# Mutations in an antibody Fv modelled against a Lachnospiraceae XRE family transcriptional regulator

Target sequence: MEITHRVVDYIQKHHLSAEEIAGKTGVAGEILSGKVQRGLNASEFLAICSYLKVDPYDFYDRSSEEWRKGC

Starting Fv: VH: EVQLVESGGGLVQPGGSLRLSCAASGFTSDDYGVHWVRQAPGKGLEWVASIIDDGNFIYYADSVKGRFTISADTSKNTAYLQMNSLRAEDTAVYYCARQPISLERFKFGAPYWGQGTLVTVSS VL: DIQMTQSPSSLSASVGDRVTITCRASQSVFRGLAWYQQKPGKAPKLLIYSASSLQSGVPSRFSGSRSGTDFTLTISSLQPEDFATYYCQQGFIIPYTFGQGTKVEIK

The predicted pose of the binder on its target:
């Protein structure tokens, strides 16, 4: 679930449209808007990263623990 | 022990149809992307189509959209490429490839390939 | 669409040579690049996944690196079995695209 939360946070932080992303990727919009607790699966995650042009490894950055510290 | 075997290639006239199969054995999981990649004689590799997550995500190269349909039958551990309205430029060896998909660790690259099946489109 | 420009198109080298092949993406694909080896009449074989990671069973003389949109495949000491055609392929942005290939020939 942590990866899904990071994706939702990224969408909100950058003021992206969850509806547009859902339409282009086939991922359920309620996951992207944070309205449900279901996590992304691997295929959904990769489709979103490809659409947004974000390195999937950035969501798994080992500095994620340091990222929490720096916030 | 894992193996991919393509079949269904052959000689066909322009405008004709063929259905390619990619039969998998030795795989213990459904967590794979399946890709079709073709290679025209003496030419490089060209991606054709992909099916991921049992059909939830399907993609086509622009050169084949509307003419080719990729599908999978998980009960037979087999993927298919239905090729309609074939053209001379579709002549190629068609490979299927499988790529594990894992949320925990991503690997960009397909480690499993079949040996290919030749499709010839000629008058 | 992302174009993968591979260079050189061919090269001649001797056993023991260090060989470098480059691939440039027309826009960022991050680590979404793979290197394949292909011998005549055979399927492609994965060498490097995710830009720089060595695939299981591939000799350690093969390595991959990335600097921005520039990707490099290096063979540190060429062996007789390494004479083949090499392809890069980005698998991050649809449509997936291959470089045009680099043929490595015996000198």
């Amino acid at each position: 679930m942590e990866i899904t939360h990071r994706v939702v946070d990224y969408i909100q932080k950058h003021h992206l449209s969850a509806e547009e992303i859902a339409g282009k990727t086939g991922v359920a919009g309620e996951i992207l808007s944070g309205k449900v607790q279901r996590g992304l699966n691997a295929s959904e995650f990769l489709a979103i990263c490809s659409y947004l042009k974000v390195d999937p490894y950035d969501f798994y950055d080992r500095s994620s623990e340091e990222w929490r510290k720096g916030c | 022990e894992v193996q991919l075997v393509e079949s269904g290639g052959g000689l066909v006239q322009p405008g004709g149809s063929l259905r390619l199969s990619c039969a998998a054995s030795g795989f213990t999981s459904d967590d794979y992307g399946v890709h079709w990649v073709r290679q025209a004689p003496g030419k490089g590799l060209e991606w054709v189509a992909s099916i991921i997550d049992d059909g939830n995500f399907i993609y086509y190269a622009d050169s084949v959209k509307g003419r080719f349909t990729i599908s999978a039958d998980t009960s037979k551990n087999t993927a298919y490429l239905q090729m309609n309205s074939l053209r001379a430029e579709d002549t190629a060896v068609y490979y299927c490839a499988r790529q594990p998909i894992s949320l925990e660790r991503f690997k960009f690259g397909a480690p499993y390939w079949g040996q290919g099946t030749l499709v010839t489109v000629s008058s | 669409d992302i174009q993968m420009t591979q260079s050189p198109s061919s090269l001649s080298a001797s056993v023991g040579d260090r060989v470098t092949i480059t691939c440039r993406a027309s826009q960022s694909v991050f680590r979404g690049l793979a290197w394949y080896q292909q011998k005549p009449g055979k399927a492609p074989k994965l060498l490097i996944y995710s830009a720089s990671s060595l695939q299981s069973g591939v000799p350690s003389r093969f390595s991959g690196s990335r600097s921005g949109t520039d990707f490099t495949l290096t063979i540190s000491s060429l062996q007789p079995e390494d004479f083949a055609t090499y392809y890069c392929q980005q698998g991050f942005i649809i449509p997936y695209t291959f470089g045009q290939g680099t043929k490595v020939e015996i000198k």

The site centred on the target's helical residues Ala42 to Ser50, together with Pro56, Tyr57, Tyr60 and neighbouring loops. In the starting design, heavy-chain CDR-H2 lay near target Asn41 and Ser43, CDR-H3 reached from Ala42 to Tyr60, and the light chain covered Cys49 to Tyr57.

All structures and binding outcomes described here were computed, not measured. Residues are numbered sequentially along each chain. Each variant was built on, and compared with, the best design so far, called the incumbent.

## 1. Heavy-chain positions 101, 104 and 107

This variant carried threonine in place of heavy-chain Ile101, tryptophan in place of Glu104 and valine in place of Lys107. Ile101 had packed against target Ala42, Glu104 had grazed target Tyr60, and Lys107 had lacked a steady contact. The modelled interface deteriorated sharply. No reliable pose emerged, so the responsible mutation could not be identified.

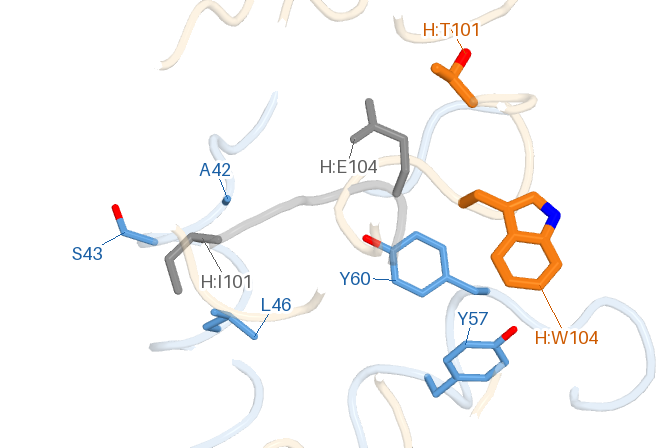
Heavy-chain Glu104 to tryptophan and Ile101 to threonine near target Ala42, Leu46 and Tyr60, with old side chains gray, new ones orange and target residues blue. Each close-up shows one of several predicted models, with close polar atoms joined by dashes; a bond that most other predictions lack is treated as absent in the text.

## 2. Heavy-chain position 105

Asparagine was introduced in place of heavy-chain Arg105, which had no consistent contact with the target. The calculation favored the variant, and it became the incumbent. The backbone of Asn105 hydrogen-bonded to target Tyr60, suggesting that the shorter, uncharged side chain helped CDR-H3 settle against the target.

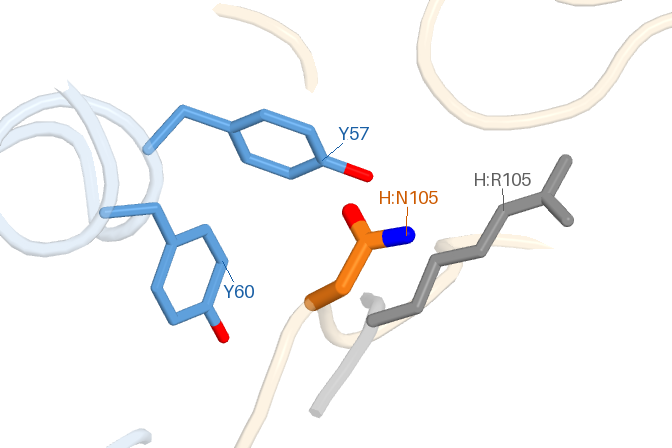
Heavy-chain Arg105 to asparagine, with target Tyr57 and Tyr60.

## 3. Heavy-chain positions 33 and 106

Valine in place of heavy-chain Gly33 was combined with isoleucine in place of Phe106. Gly33 had no steady contact; Phe106 had packed against target Leu46, its backbone hydrogen-bonded to target Tyr57 and Tyr60. The modelled interface improved, and both mutations were carried forward.

Ile106 kept those bonds and packed against target Phe45, while Val33 stayed out of contact. Heavy-chain Ile52 now packed on target Ser43, and light-chain Ile93 on target Ser50. Isoleucine may have fitted this hydrophobic patch better, or valine may have stiffened CDR-H1; neither was tested alone.

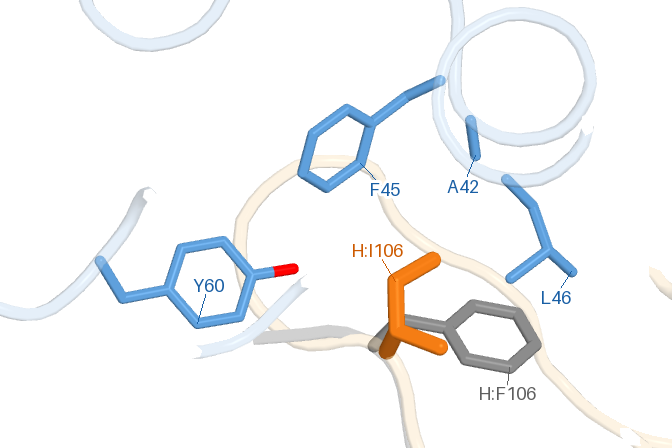
Heavy-chain Phe106 to isoleucine, with target Ala42, Phe45, Leu46 and Tyr60.

## 4. Heavy-chain position 101

Leucine was tested in place of heavy-chain Ile101, which rested against target Ala42. The mutation was predicted to be tolerated, without advantage, and the incumbent stood. Leu101 touched target Ala42 and Ser43, and the two equally sized aliphatic residues appeared interchangeable.

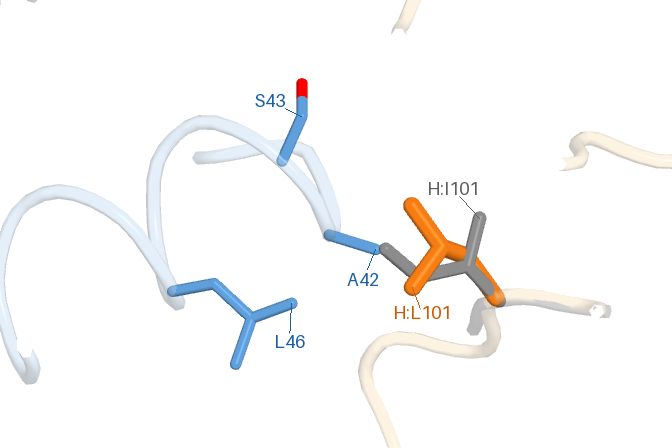
Heavy-chain Ile101 to leucine, with target Ala42, Ser43 and Leu46.

## 5. Light-chain position 94

This variant had proline in place of light-chain Ile94, a residue without a steady target contact. By the model, it was about as likely to bind as the incumbent, which was retained. Pro94 also stayed clear of the target. Light-chain Phe92 gained packing on target Lys53, while light-chain Ile93 left target Ser50 and heavy-chain Asp53 lost its hydrogen bond to target Asn41, so neither lost contact seemed essential.

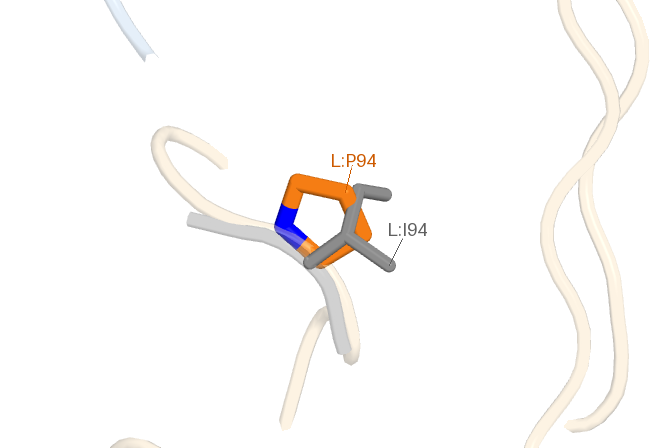
Light-chain Ile94 to proline, with no target residue near enough to be drawn.

## 6. Light-chain position 92

Tryptophan was put in place of light-chain Phe92, which packed against target Cys49, Ser50 and Pro56 and hydrogen-bonded through its backbone to Ser50. The calculation disfavored the mutation, and it was dropped.

Trp92 kept the packing and reached target Val54, and heavy-chain Ile106 gained contact with target Tyr60. However, the backbone bond to target Ser50 disappeared, as did light-chain Ile93's packing there. The larger ring may have pushed CDR-L3 out of position.

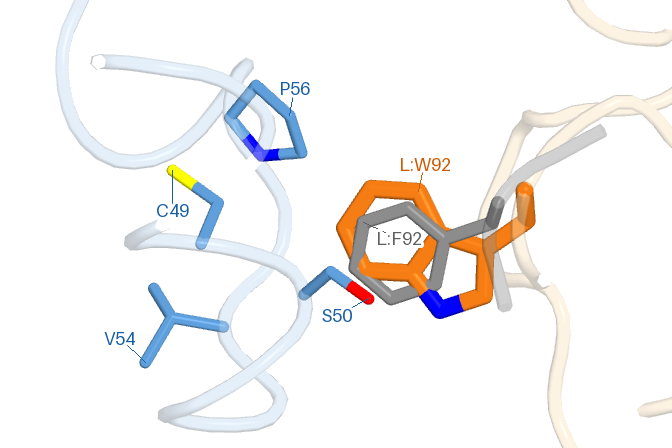
Light-chain Phe92 to tryptophan, with target Cys49, Ser50, Val54 and Pro56.

## 7. Heavy-chain positions 57, 101 and 104

The mutations were leucine in place of heavy-chain Phe57, phenylalanine in place of Ile101 and aspartate in place of Glu104. The original residues had packed, respectively, on target Ser43, Glu44 and Ala47; on Ala42; and on Ile3. The variant was less likely to bind, by the model, and was discarded.

Leu57 lost target Ala47, Phe101 extended to target Ser43 and Leu46, and Asp104 only brushed target Ile3 and Tyr60. Light-chain Ile93 left target Ser50. Reduced coverage at 57 or crowding at 101 could have been responsible.

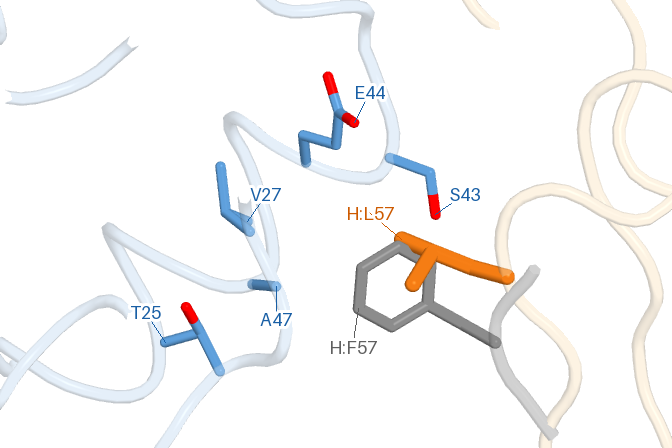
Heavy-chain Phe57 to leucine, with target Val27, Ser43, Glu44 and Ala47.

## 8. Heavy-chain position 104

Alanine was substituted in place of heavy-chain Glu104, which lay against target Ile3. The modelled interface was essentially unchanged, and the incumbent remained. Ala104 made only glancing contact with target Ile3 and Tyr60, implying that the glutamate's charge and packing had contributed little.

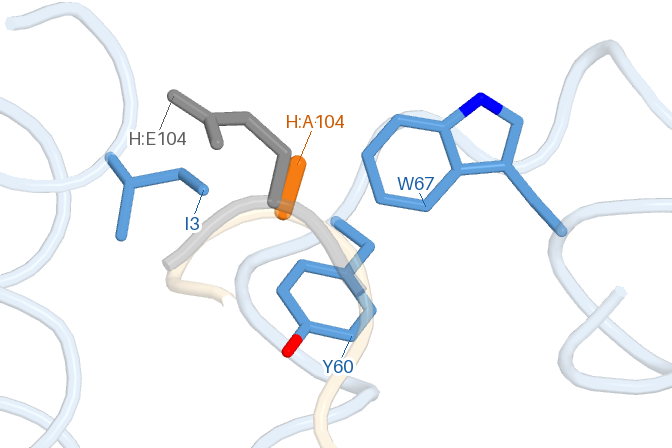
Heavy-chain Glu104 to alanine, with target Ile3, Tyr60 and Trp67.

## 9. Heavy-chain positions 59 and 106

Phenylalanine in place of heavy-chain Tyr59 accompanied arginine in place of Ile106. Tyr59 had skimmed target Ala47, whereas Ile106 had packed on target Phe45 and made backbone hydrogen bonds to target Tyr57 and Tyr60. The pair was predicted to be severely damaging and was rejected. The model found no dependable pose. Placing a charge in a hydrophobic patch seemed a likelier cause than removing a peripheral hydroxyl, though neither was isolated.

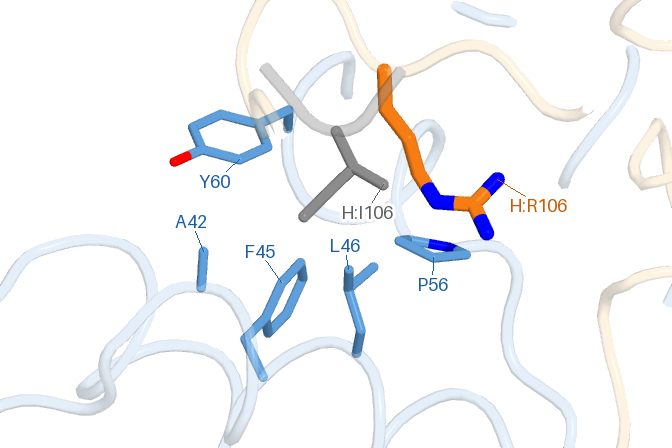
Heavy-chain Ile106 to arginine, with target Phe45, Leu46, Pro56 and Tyr60.

## 10. Heavy-chain positions 56 and 104

This variant carried isoleucine in place of heavy-chain Asn56, which grazed target Asn41, and lysine in place of Glu104, which packed on target Ile3. The calculation showed no clear preference, so the incumbent stayed. Ile56 made no steady contact, and Lys104 brushed target Ile3 and Tyr60. Tolerance of the reversed charge again suggested that position 104 was peripheral.

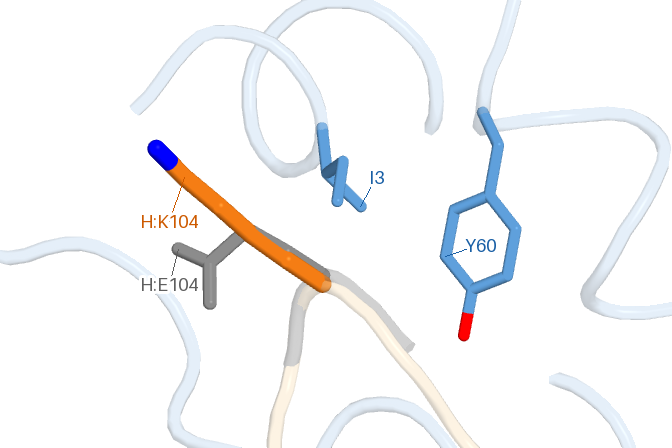
Heavy-chain Glu104 to lysine, with target Ile3 and Tyr60.

## 11. Heavy-chain positions 57 and 103, light-chain position 92

Histidine in place of heavy-chain Phe57 and arginine in place of heavy-chain Leu103 were combined with methionine in place of light-chain Phe92. Phe57 had covered target Ser43, Glu44 and Ala47, and Phe92 target Cys49, Ser50 and Pro56. Leu103 had packed on target Ile3, Ala42 and Phe45, its backbone bonded to target Tyr60. The modelled interface deteriorated, and none of the mutations was kept.

His57 hydrogen-bonded to the backbone of target Thr25 but left Ser43. Arg103 kept the leucine's contacts and bonded to the backbone of target Leu40. Met92 lost packing on target Ser50 but retained its backbone bond. The new polar contacts may not have repaid the cost of stripping water from polar side chains.

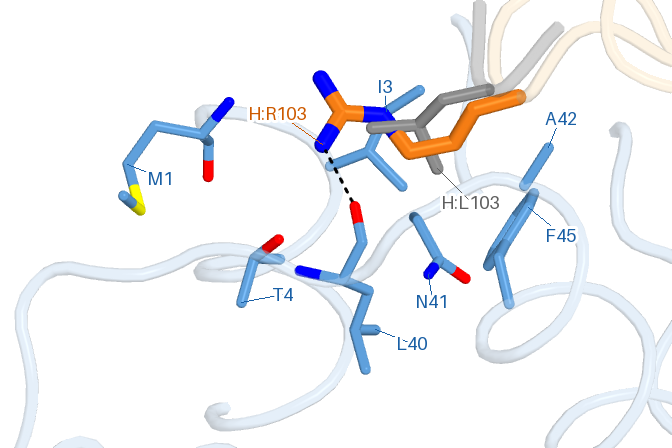
Heavy-chain Leu103 to arginine, with target Ile3, Leu40, Ala42 and Phe45.

## 12. Heavy-chain positions 102, 103 and 104

Threonine was introduced in place of heavy-chain Ser102, tyrosine in place of Leu103 and leucine in place of Glu104. Ser102 had skimmed target Ala42 and Tyr60; Leu103 had engaged target Ile3, Ala42, Phe45 and Tyr60; Glu104 had touched target Ile3. By the model, the variant was far less likely to bind, and the incumbent stood.

Thr102 still grazed target Ala42, and Leu104 packed on target Ile3. Tyr103 reached target Leu40 and Asn41 and hydrogen-bonded to target Thr4, but lost Phe45 and the backbone bond to Tyr60. That displacement was a plausible, though unisolated, cause.

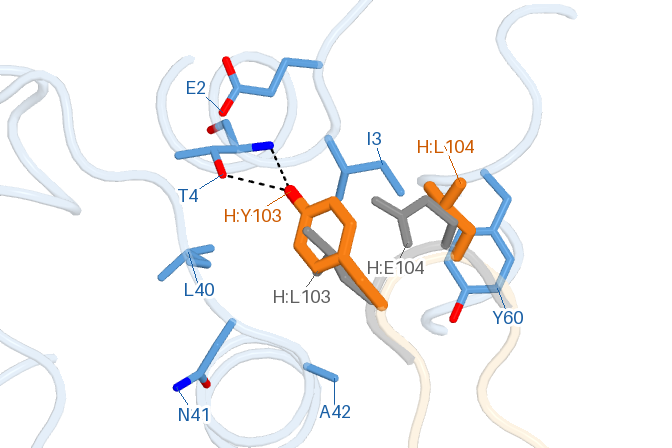
Heavy-chain Leu103 to tyrosine and Glu104 to leucine, with target Ile3, Thr4, Ala42 and Tyr60.

## 13. Heavy-chain positions 52, 101 and 107

This variant had serine in place of heavy-chain Ile52, leucine in place of Ile101 and asparagine in place of Lys107. Ile52 had packed on target Ser43 and Ile101 on target Ala42, while Lys107 had grazed target Tyr57. The combination was predicted to be advantageous and became the incumbent.

Leu101 remained on target Ala42, while Ser52 and Asn107 only brushed target Ser43 and Tyr57, respectively. Elsewhere in the heavy chain, Asp31 gained packing on target Ala42, Asn105 hydrogen-bonded to target Tyr57, and Asp54 took over Asp53's bond to target Asn41. Since Leu101 alone had been neutral, the smaller residues at 52 and 107 may have let neighbouring side chains approach the target.

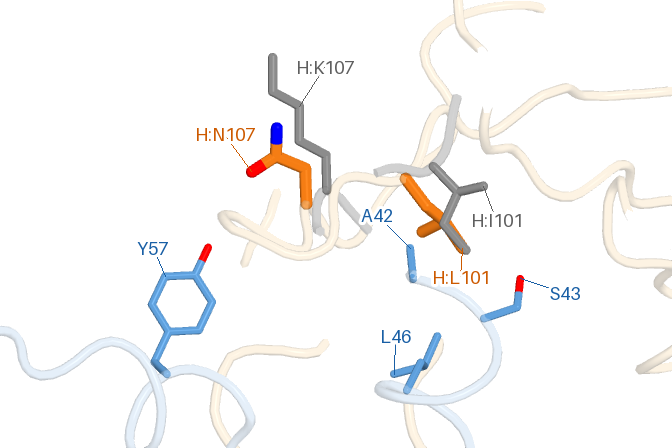
Heavy-chain Ile101 to leucine and Lys107 to asparagine, with target Ala42, Ser43, Leu46 and Tyr57.

## 14. Heavy-chain position 103

Tryptophan was tested in place of heavy-chain Leu103, which packed on target Ile3, Ala42 and Phe45 and bonded through its backbone to target Tyr60. The variant was disfavored by the calculation and set aside. Trp103 touched target Met1, Ile3 and Ala42 but, like tyrosine, lost Phe45 and the Tyr60 bond. A bulky ring apparently could not sit where leucine had.

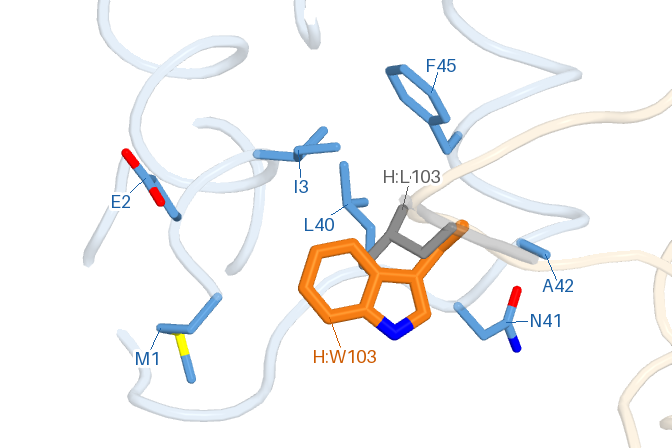
Heavy-chain Leu103 to tryptophan, with target Met1, Ile3, Ala42 and Phe45.

## 15. Heavy-chain positions 57 and 101, light-chain position 50

The mutations were asparagine in place of heavy-chain Phe57, histidine in place of heavy-chain Leu101 and tryptophan in place of light-chain Ser50. Phe57 had covered target Val27, Ser43, Glu44 and Ala47, Leu101 had packed on target Ala42, and light-chain Ser50 had grazed target Tyr57. The modelled interface deteriorated greatly, and the incumbent was retained.

The pose shifted. Asn57 and His101 formed hydrogen bonds around target Asn41 to Ser43, and Trp50 packed on target Tyr57. However, Asn57 lost target Val27, Glu44 and Ala47, heavy-chain Asp31 and Leu103 left target Ala42, and heavy-chain Asn105 lost its bond to target Tyr57. The new contacts probably failed to compensate for the disrupted packing.

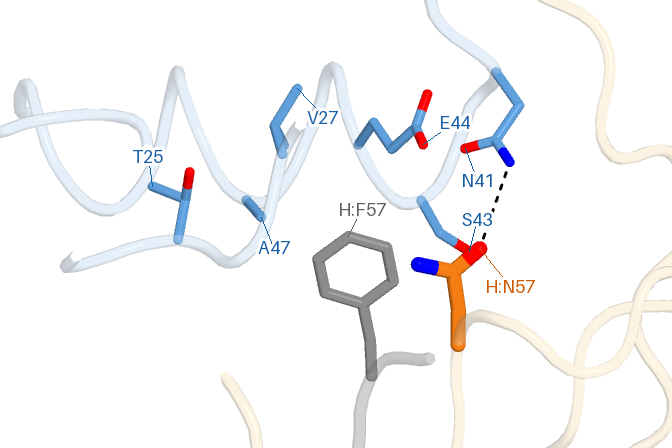
Heavy-chain Phe57 to asparagine, with target Val27, Asn41, Ser43, Glu44 and Ala47.

## The best design and the target's preferences

Variant 13 was the best overall, carrying heavy-chain Val33, Ser52, Leu101, Asn105, Ile106 and Asn107 with an unchanged light chain. The calculation strongly favored it over the starting design, although its predicted interface was only moderately confident.

Final Fv: VH: EVQLVESGGGLVQPGGSLRLSCAASGFTSDDYVVHWVRQAPGKGLEWVASISDDGNFIYYADSVKGRFTISADTSKNTAYLQMNSLRAEDTAVYYCARQPLSLENINFGAPYWGQGTLVTVSS VL: DIQMTQSPSSLSASVGDRVTITCRASQSVFRGLAWYQQKPGKAPKLLIYSASSLQSGVPSRFSGSRSGTDFTLTISSLQPEDFATYYCQQGFIIPYTFGQGTKVEIK

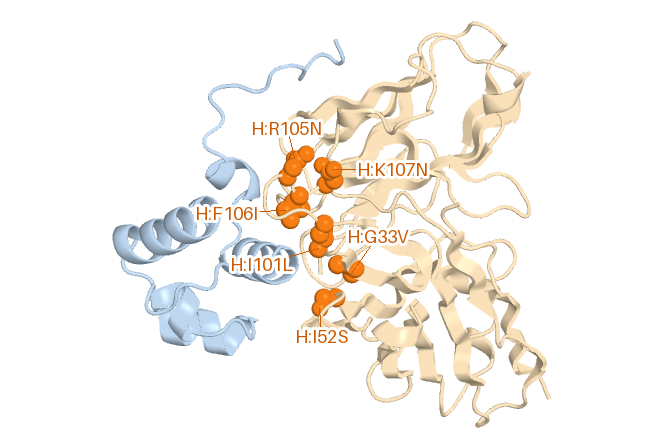
The whole final complex, with the target pale blue, the binder pale orange and side chains that differ from the start as orange spheres.

The predictions favored medium-sized aliphatic residues against target Ile3, Ala42 and Phe45: in the heavy chain, leucine or isoleucine at 101, leucine at 103 and isoleucine at 106. They also favored asparagine at heavy-chain 105, within a CDR-H3 whose backbone hydrogen-bonded to target Tyr57 and Tyr60.

Phenylalanine was preferred on either flank, at light-chain 92 against target Cys49, Ser50 and Pro56, and at heavy-chain 57 against target Val27 and Ser43 to Ala47, although 57 was never varied alone. Heavy-chain Phe108 and light-chain Phe30 added packing, and light-chain Arg31 formed a salt bridge with target Asp55; these positions went untested. Heavy-chain 56 and 104 and light-chain 94 tolerated some change.

The predictions argued most directly against tryptophan at heavy-chain 103 or light-chain 92. Combined variants also cautioned against polar or charged residues at heavy-chain 57, 101, 103 and 106, even where they added hydrogen bonds. Overall, the model favored close hydrophobic packing that left the backbone hydrogen bonds intact.